Antibody mutations at the surface of CowN

The target is the N2-fixation sustaining protein CowN from Alphaproteobacteria: MDDAGGTPEADRYVSFRNIDCDGMAARLLPLALEHLAARGRLDNPFWARFAARAGAVAAHGAGGGDALYLVCSHVMYLAEVFEDPGGEAGRALLEAIEMQCC

The starting binder is an antibody Fv: VH: EVKLVESGGGLVKPGGSLKLSCAASGFTFEDYEMSWVRQSPEKRLEWVAEVMAYIEKSYYPDTVTGRFTISRDNAKNILYLEMSSLRSEDTAMYYCTRRLDEEFPPLGFDYWGQGTLVTVSA VL: DILLTQSPASLSASVGETVTITCRASENRFRFFAWYQQKQGKSPQLLVYNAKNLAEGVPSRFSGSGSDTQFSLKINTLQPEDFGTYYCQHTVKRPGTFGGGTKLEIK

Folding the sequences together gives this model.
Amino acid sequence: MDDAGGTPEADRYVSFRNIDCDGMAARLLPLALEHLAARGRLDNPFWARFAARAGAVAAHGAGGGDALYLVCSHVMYLAEVFEDPGGEAGRALLEAIEMQCC
Amino acid sequence: EVKLVESGGGLVKPGGSLKLSCAASGFTFEDYEMSWVRQSPEKRLEWVAEVMAYIEKSYYPDTVTGRFTISRDNAKNILYLEMSSLRSEDTAMYYCTRRLDEEFPPLGFDYWGQGTLVTVSA
Amino acid sequence: DILLTQSPASLSASVGETVTITCRASENRFRFFAWYQQKQGKSPQLLVYNAKNLAEGVPSRFSGSGSDTQFSLKINTLQPEDFGTYYCQHTVKRPGTFGGGTKLEIK
Repeated sequence: MDDAGGTPEADRYVSFRNIDCDGMAARLLPLALEHLAARGRLDNPFWARFAARAGAVAAHGAGGGDALYLVCSHVMYLAEVFEDPGGEAGRALLEAIEMQCC
Repeated sequence: EVKLVESGGGLVKPGGSLKLSCAASGFTFEDYEMSWVRQSPEKRLEWVAEVMAYIEKSYYPDTVTGRFTISRDNAKNILYLEMSSLRSEDTAMYYCTRRLDEEFPPLGFDYWGQGTLVTVSA
Repeated sequence: DILLTQSPASLSASVGETVTITCRASENRFRFFAWYQQKQGKSPQLLVYNAKNLAEGVPSRFSGSGSDTQFSLKINTLQPEDFGTYYCQHTVKRPGTFGGGTKLEIK
């Protein structure tokens, strides 16, 4: 359990003080899925697998505990997704997650 | 068996150019992010280029931006590194590398070639 | 960019001993770290990814741990084949940054 930040209370307060990384990631996933769906990208098997994992995180991952892992492991791909017009809010949130939480 | 074989290294003068190749086999090449990592004579490792598997994007550190170009030929399973304006600090062993998992690409480099030596000296 | 500081830079140990090598990041980061082993004259080989997952074929005497700014590689009951140089890497953020290495030598 040391990988999850040693003593969870101490690491959380020190490492993520005033930064809700789990919450930011949980907010990003729906934006990403909405953007992917609107652009027809979910036909691509790569994005279909991403969407399935995002859904599993919401259903079984205990409140988005793995949302941050999924976002951080896909930063470069998601950055490309949010380059389209209308992706400005998603791009800004993704950048904040990458810089502060990944 | 996954295999990565680099070639094209050699001795070149400062300001010169060189093109490295990496022949890949034993896996579905087009599904993986591929990178070049170099090791200096002082044994320091530096990532120098990466090309994405599913999108038309390549990435470089500031130390080589504008001088190095990574590319891939998915039909031939070959990764390339074109190097120009070479400097003495580019002297290194150049390794072709593969990311661990095509589904979660940024997990580390699970296969490395044997390397090809580039020496930049007058 | 993230800076990774490995310690110690070199370490002498005997077969059968247990050693720990550390990697400290300059900023708080999530657990996307890898460890590599490089034997003399060979290319690096992946040992650990995602801070604590062993790569395929890696013996269970290796273990990774840590989070945020400090990550460790522990080698229990050193074997003759474990001597070499070990590198850590932060794997998510560009440019992928490697630590300076820890040389593990036979005493």

The site is mostly helical. Initially, the heavy chain covers target Met76, Tyr77, Glu80 and Phe46, with CDR-H3 reaching Arg53, Tyr69 and Leu70. The light chain meets target Tyr69, Cys72, Met76 and the C-terminal stretch at Met99 and Cys102.

All structures and binding outcomes here are computed predictions, with no assay behind them. Numbering runs sequentially along each chain and follows no antibody scheme. Each step mutates the parent, meaning the best design so far.

Step 1. Problem: After heavy-chain Glu33Asp and Met52Leu and light-chain Lys93Arg, does predicted binding go down? Solution: No, it goes up, and this variant becomes the parent. In CDR-L3, Arg93 rests against target Met76, whereas lysine only grazes Glu98 and Met99. The shorter Asp33 of CDR-H1 still hydrogen-bonds to target Tyr77, and Leu52 of CDR-H2 still covers Met76 and Tyr77. The binder shifts, and heavy-chain Tyr59 gains a hydrogen bond to the target's Met76 backbone, suggesting a closer overall fit.

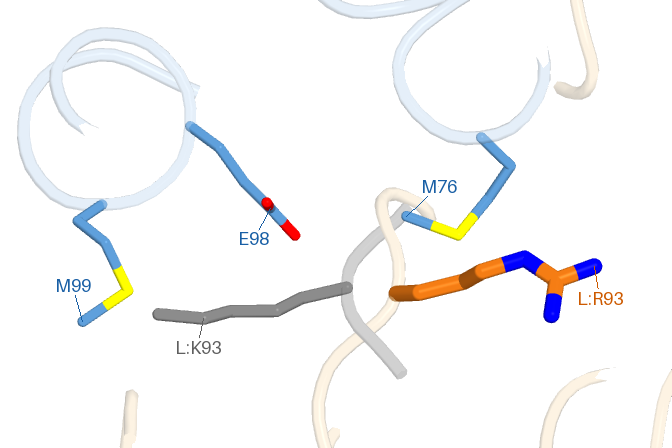
Light-chain Lys93Arg, with the old side chain gray, the new one orange, and target Met76, Glu98 and Met99 blue. In every panel, a dashed line is a polar contact in that particular model; the description keeps to bonds found in a majority of the models.

Step 2. Problem: After heavy-chain Glu50Ile and Phe104Gly, is the antibody predicted to bind more or less avidly? Solution: More avidly, it seems, and both mutations are carried forward. In CDR-H2, Ile50 reaches target Met76, where glutamate has no stable contact. In CDR-H3, glycine gives up the ring's contacts with target Arg49, Arg53 and His74. Nonpolar packing around methionine may outweigh that loss, though neither mutation is tested alone.

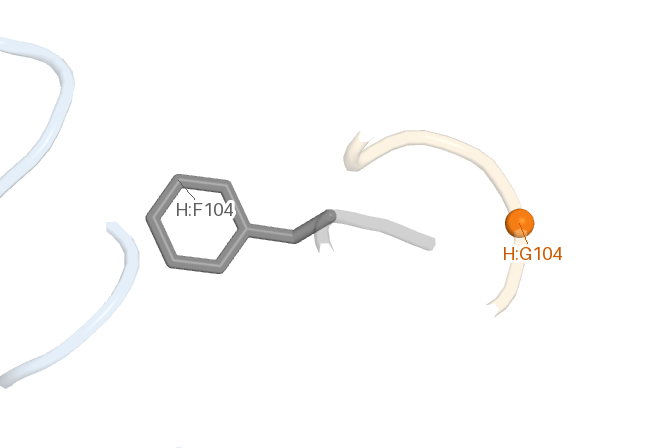
Heavy-chain Phe104Gly, with the old binder overlaid on the new pose and no target residue near enough to draw.

Step 3. Problem: Do heavy-chain Ile50Glu and light-chain Arg29Ile and Arg94Ala improve or worsen predicted binding? Solution: They worsen it greatly, so the parent stays. In the parent, heavy-chain Ile50 touches target Met76, Arg29 of CDR-L1 hydrogen-bonds to the backbone of target Met99 and Cys102, and the backbone of Arg94 in CDR-L3 bonds to target Glu98. The variant cannot be placed reliably, leaving its contacts unknown.

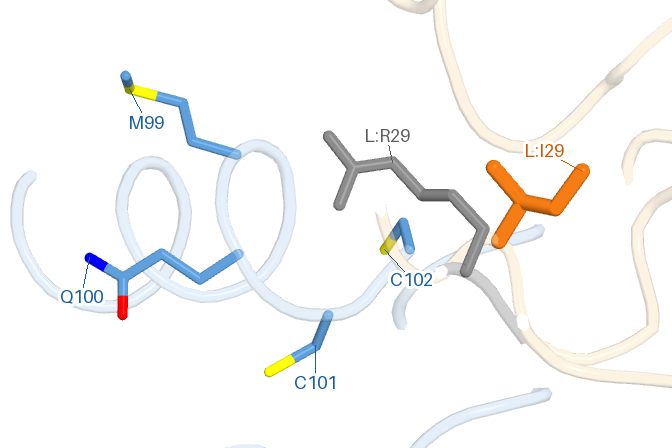
Light-chain Arg29Ile, overlaid on the parent's pose beside target Met99 through Cys102.

Step 4. Problem: Would dropping the variant with heavy-chain Asp33Lys and Leu52Pro mean missing a better binder? Solution: No, drop it; predicted binding declines sharply. Lysine loses aspartate's hydrogen bond and packing with target Tyr77, only brushing Met76. Proline still touches both, but the binder moves, and heavy-chain Tyr54 and Tyr59 and light-chain Arg94 lose hydrogen bonds. Either the reversed charge or proline's constrained backbone could be responsible.

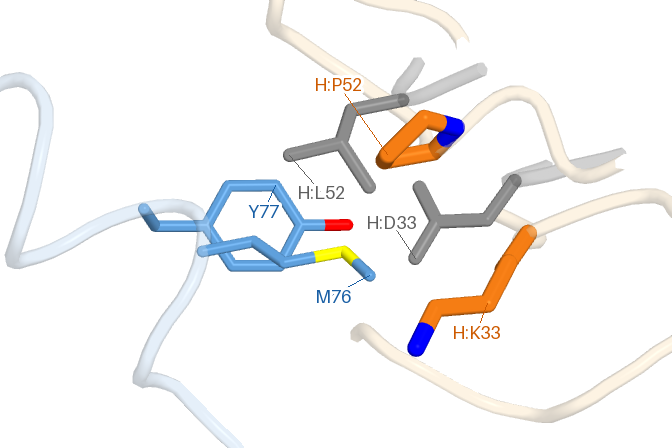
Heavy-chain Leu52Pro and Asp33Lys beside target Met76 and Tyr77.

Step 5. Problem: Describe how the variant with light-chain Arg29Val and Asn50Trp binds compared with the parent. Solution: It is predicted to bind far more weakly and is discarded. No dependable pose emerges. Valine's side chain cannot donate arginine's hydrogen bonds to the target's C-terminal backbone, and tryptophan in CDR-L2 may be too bulky where asparagine just reaches target Tyr69.

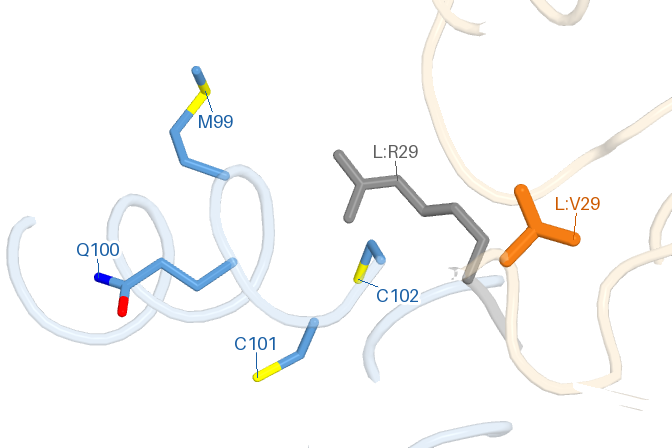
Light-chain Arg29Val beside target Met99 through Cys102.

Step 6. Problem: After heavy-chain Leu52Asn and light-chain Asn28Arg, does predicted binding fall? Solution: Yes, steeply, and the parent stands. Arg28 of CDR-L1 touches target Phe16, just as asparagine does. Heavy-chain Asn52 keeps target Tyr77 but loses Met76, while heavy-chain Ala53 and Tyr54 lose their backbone hydrogen bonds to Tyr77. A polar amide probably suits this nonpolar patch poorly, although the light-chain mutation may contribute.

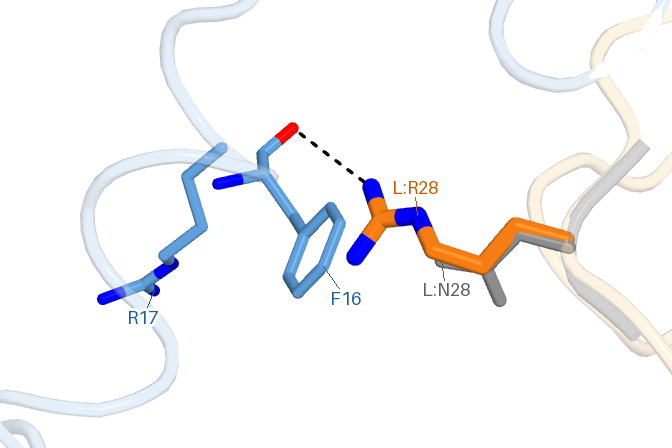
Light-chain Asn28Arg near target Phe16 and Arg17, with the old binder overlaid on the new pose.

Step 7. Problem: With heavy-chain Leu52Ile and light-chain Arg94Tyr, is modelled binding more or less avid? Solution: Much less avid, it seems, so neither is kept. Tyr94 lies against target Met76 but lacks the parent's backbone hydrogen bond to Glu98. Ile52 loses target Met76, and in the shifted pose its CDR-H2 neighbours again lose their backbone bonds to Tyr77. Isoleucine is also hydrophobic, so shape may matter here as well as polarity.

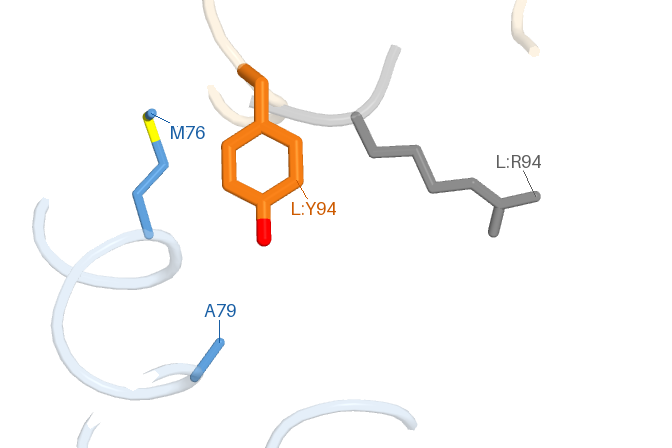
Light-chain Arg94Tyr near target Met76 and Ala79, with the old binder overlaid on the new pose.

Step 8. Problem: Do heavy-chain Asp33Thr and Tyr54Arg and light-chain Phe32Leu improve or worsen predicted binding? Solution: They worsen it severely, and the parent remains. Thr33 loses the hydrogen bond to target Tyr77. Arg54 keeps target Phe46 but leaves Tyr77 and sits near Arg49, where like charges may repel. In CDR-L1, Leu32 retains target Cys102 but lacks the ring's contacts with Tyr69 and Cys72.

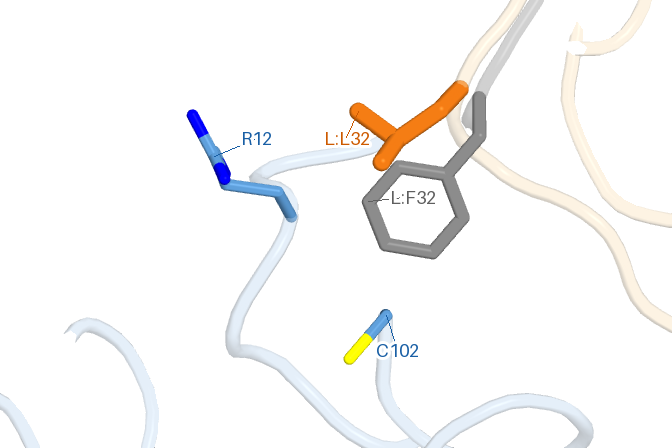
Light-chain Phe32Leu near target Arg12 and Cys102, with the old binder overlaid on the new pose.

Step 9. Problem: Would dropping the variant with heavy-chain Pro105Arg and light-chain Gly96Leu mean missing a better binder? Solution: Yes, keep it; it is predicted to bind better and becomes the parent. In CDR-L3, Leu96 settles against target Met76, where glycine offers no lasting contact. In CDR-H3, Arg105 only skims target Tyr69, as proline does. Added hydrophobic packing is the likelier explanation, but the two effects are not separated.

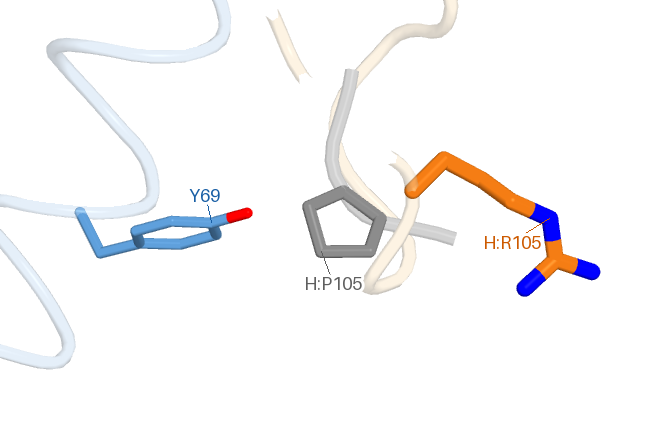
Heavy-chain Pro105Arg beside target Tyr69.

Step 10. Problem: Describe how the variant with heavy-chain Tyr54Phe and light-chain Phe32Val and Arg94Trp compares with the parent. Solution: Its computed binding is far weaker, and it is set aside. Phe54 touches target Pro45 and Phe46 but loses Tyr77. The smaller Val32 keeps target Tyr69 but loses Cys72. Trp94 still meets target Met76, yet cannot form the salt bridge that arginine now makes with Glu98. The binder also shifts, taking heavy-chain Ile50 off Met76.

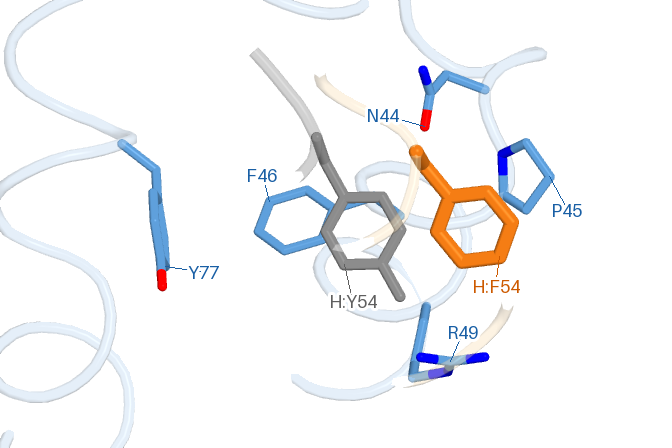
Heavy-chain Tyr54Phe among target Pro45, Phe46, Arg49 and Tyr77.

Step 11. Problem: After heavy-chain Tyr54Gln and light-chain Asn50Tyr and Leu96Met, does predicted binding go down? Solution: No, it stays about level, and the parent is retained. Gln54 preserves the packing against target Phe46 and Tyr77 and the backbone hydrogen bond, so a ring appears dispensable there. Met96 covers target Met76 as leucine does, while Tyr50 exchanges a hydrogen bond to target Tyr69 for packing.

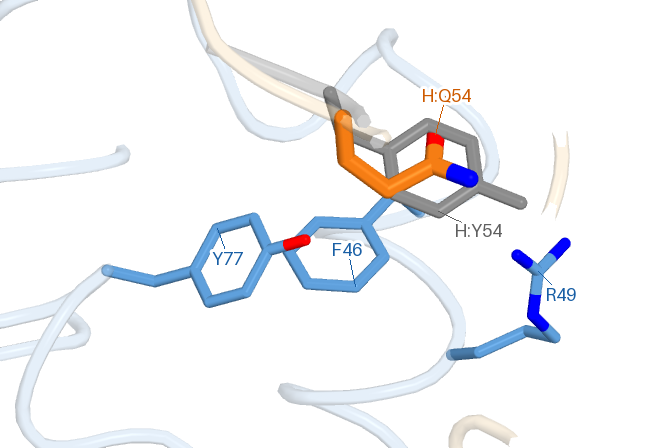
Heavy-chain Tyr54Gln beside target Phe46, Arg49 and Tyr77.

Step 12. Problem: After heavy-chain Leu107Gln and light-chain Asn50Val, does the antibody bind more or less avidly? Solution: Apparently neither; predicted binding looks unchanged, and the parent stays. In CDR-H3, Gln107 trades leucine's contact with target Ser73 for a hydrogen bond to Tyr69. Val50 gives up asparagine's hydrogen bond to that same tyrosine and leans on it instead. The exchanges may roughly cancel.

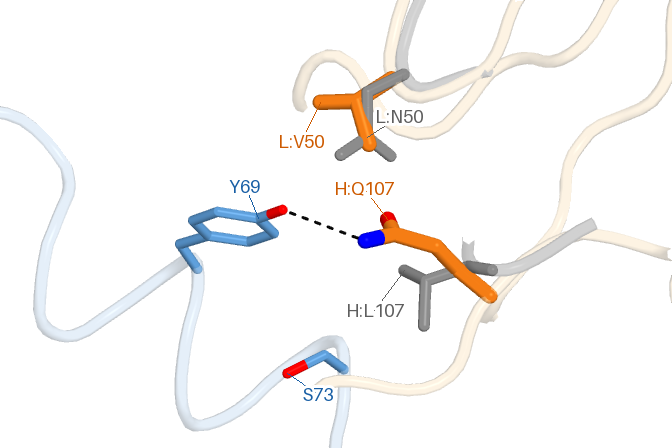
Heavy-chain Leu107Gln and light-chain Asn50Val beside target Tyr69 and Ser73.

Step 13. Problem: Do heavy-chain Ile55Leu and light-chain Asn28Leu improve or worsen predicted binding? Solution: They worsen it and are left behind. In CDR-H2, Leu55 meets target Tyr77 and Glu80 just as isoleucine does, and Leu28 of CDR-L1 loses only a faint touch on target Phe16. These contacts do not clearly explain the decline.

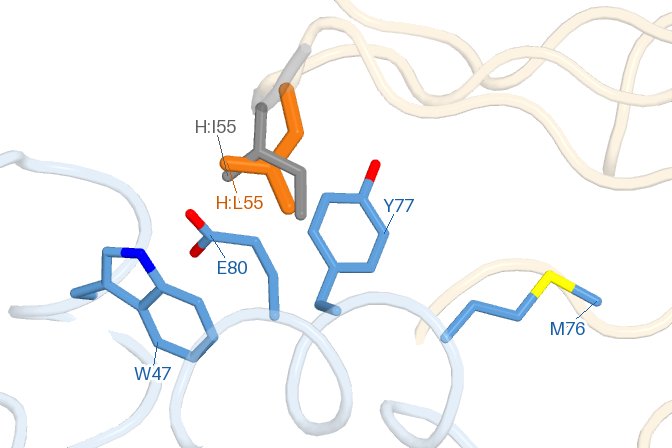
Heavy-chain Ile55Leu among target Trp47, Met76, Tyr77 and Glu80.

Step 14. Problem: Would dropping the variant with heavy-chain Tyr59Asn and light-chain Phe30His mean missing a better binder? Solution: No, drop it; modelled binding declines. In CDR-H2, the shorter Asn59 touches target Met76 without tyrosine's hydrogen bond to its backbone. In CDR-L1, Phe30 lies against target Leu68, Tyr69 and Cys102, whereas the more polar histidine merely grazes Cys101. Both losses plausibly matter.

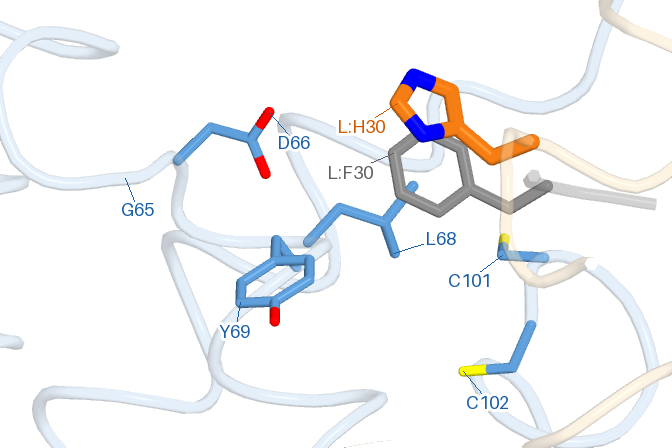
Light-chain Phe30His near target Leu68, Tyr69, Cys101 and Cys102.

Step 15. Problem: Describe how the variant with heavy-chain Arg99Pro, Asp101Tyr and Glu103Phe compares with the parent. Solution: It is expected to bind far more weakly and is discarded. The original CDR-H3 residues have little or no target contact, and among the replacements only Phe103 gains real packing, against target Arg53. However, the binder shifts, and despite some new contacts, light-chain Arg29 and Asn50 lose hydrogen bonds to target Met99 and Tyr69. The harm may be indirect, through altered loop shape.

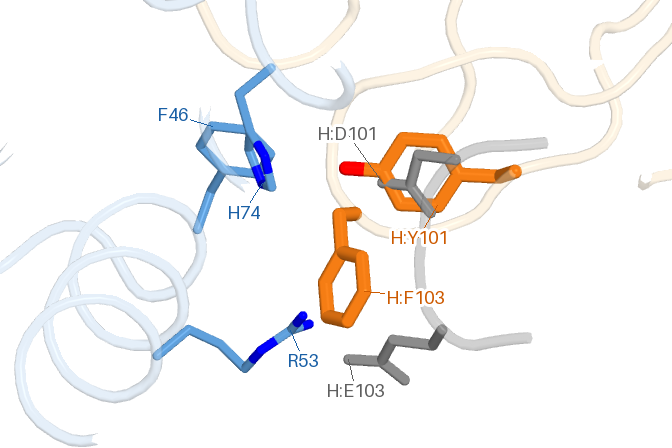
Heavy-chain Glu103Phe and Asp101Tyr near target Phe46, Arg53 and His74, with the old binder overlaid on the new pose.

Step 16. Problem: After heavy-chain Ile55Met and light-chain Phe30Lys, does predicted binding fall? Solution: Yes, it falls, and the parent holds. Met55 maintains isoleucine's contacts with target Tyr77 and Glu80, but Lys30 finds no stable partner. A charged, flexible side chain seems a poor substitute for phenylalanine against target Leu68, Tyr69 and Cys102, though the methionine may also carry a cost.

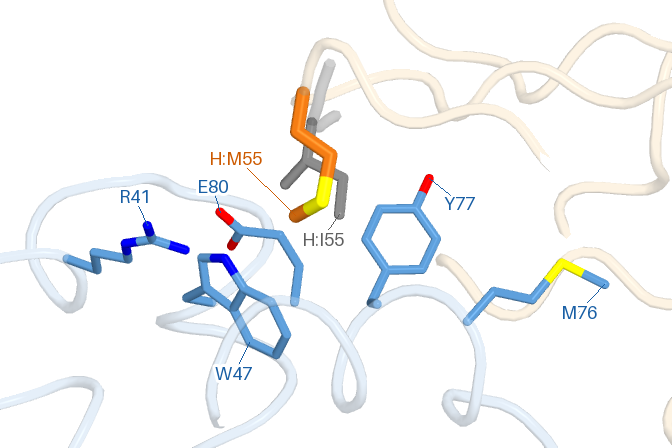
Heavy-chain Ile55Met among target Trp47, Met76, Tyr77 and Glu80.

Step 17. Problem: With heavy-chain Asp33Glu and light-chain Arg93Lys, is modelled binding more or less avid? Solution: Less avid, it seems, so these reversions are rejected. Glu33 still hydrogen-bonds to target Tyr77, while Lys93 keeps target Met99 but loses arginine's contact with Glu98. Heavy-chain Tyr54 and light-chain Leu96 also lose packing against target Tyr77 and Met76, respectively. This supports the pair from step 1 without showing which member matters more.

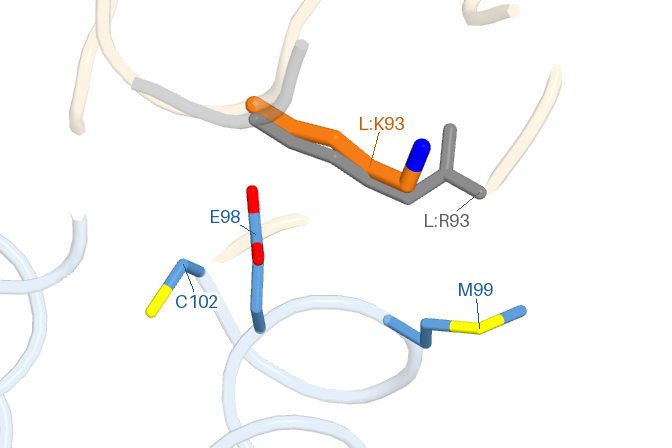
Light-chain Arg93Lys beside target Glu98, Met99 and Cys102.

Step 18. Problem: Do heavy-chain Ala53Leu and Gly104Ser improve or worsen predicted binding? Solution: They worsen it, and the parent stays. In CDR-H2, Leu53 keeps alanine's backbone hydrogen bond and adds packing against target Phe46 and Tyr77. Ser104 hydrogen-bonds to target Arg53 and Tyr69, where glycine only brushes the latter. The binder shifts, but the added contacts leave the decline unexplained.

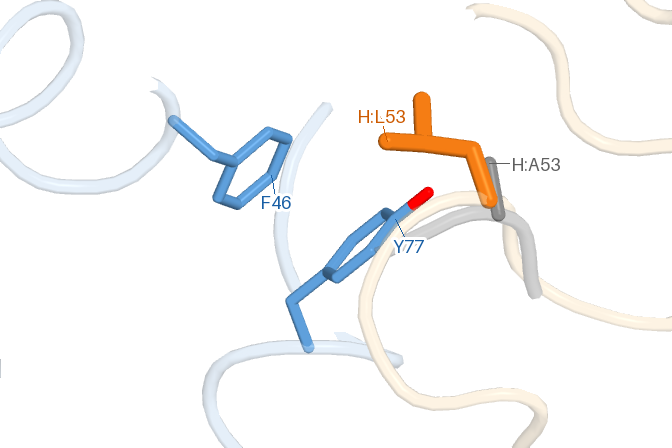
Heavy-chain Ala53Leu beside target Phe46 and Tyr77.

The best design comes from step 9 and is predicted to bind far better than the start, with a confidently modelled interface. It carries heavy-chain Glu33Asp, Glu50Ile, Met52Leu, Phe104Gly and Pro105Arg, plus light-chain Lys93Arg and Gly96Leu.

Its sequence is: VH: EVKLVESGGGLVKPGGSLKLSCAASGFTFEDYDMSWVRQSPEKRLEWVAIVLAYIEKSYYPDTVTGRFTISRDNAKNILYLEMSSLRSEDTAMYYCTRRLDEEGRPLGFDYWGQGTLVTVSA VL: DILLTQSPASLSASVGETVTITCRASENRFRFFAWYQQKQGKSPQLLVYNAKNLAEGVPSRFSGSGSDTQFSLKINTLQPEDFGTYYCQHTVRRPLTFGGGTKLEIK

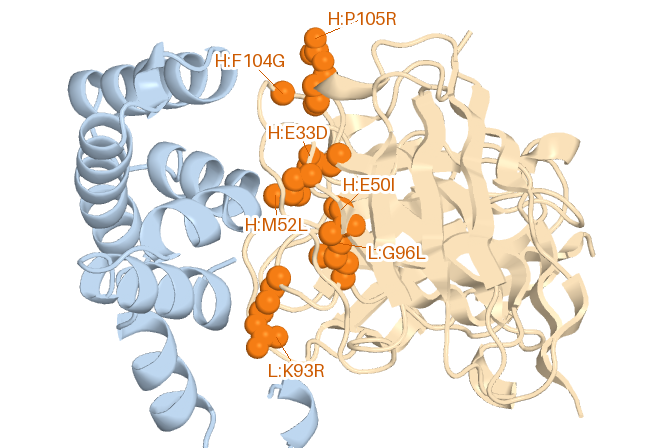
The final complex, with the target pale blue, the binder pale orange, and side chains that differ from the start as orange spheres.

What does CowN want from a binder? Because the mutations come in groups, preferences at single positions are inferences. The predictions favor a nonpolar enclosure for target Met76, built from heavy-chain Ile50 and Leu52 and light-chain Leu96 or Met96, with heavy-chain Tyr59 bonding to its backbone. Around target Tyr77, they favor hydrogen bonds from heavy-chain Asp33 and the CDR-H2 backbone, with heavy-chain Ile55 packed alongside.

On the light chain, they favor aromatic Phe30 and Phe32 around target Tyr69, and Arg29, Arg93 and Arg94 facing target Glu98 and Met99. There is some latitude, since glutamine at heavy-chain 54 and tyrosine or valine at light-chain 50 appear in neutral variants.

The predictions argue against replacing those light-chain arginines or phenylalanines, putting proline, asparagine or isoleucine at heavy-chain 52, or swapping out the charged residues of CDR-H3 wholesale. They also caution against enlarging heavy-chain Ala53 and Gly104 together, where extra contacts accompany weaker predicted binding.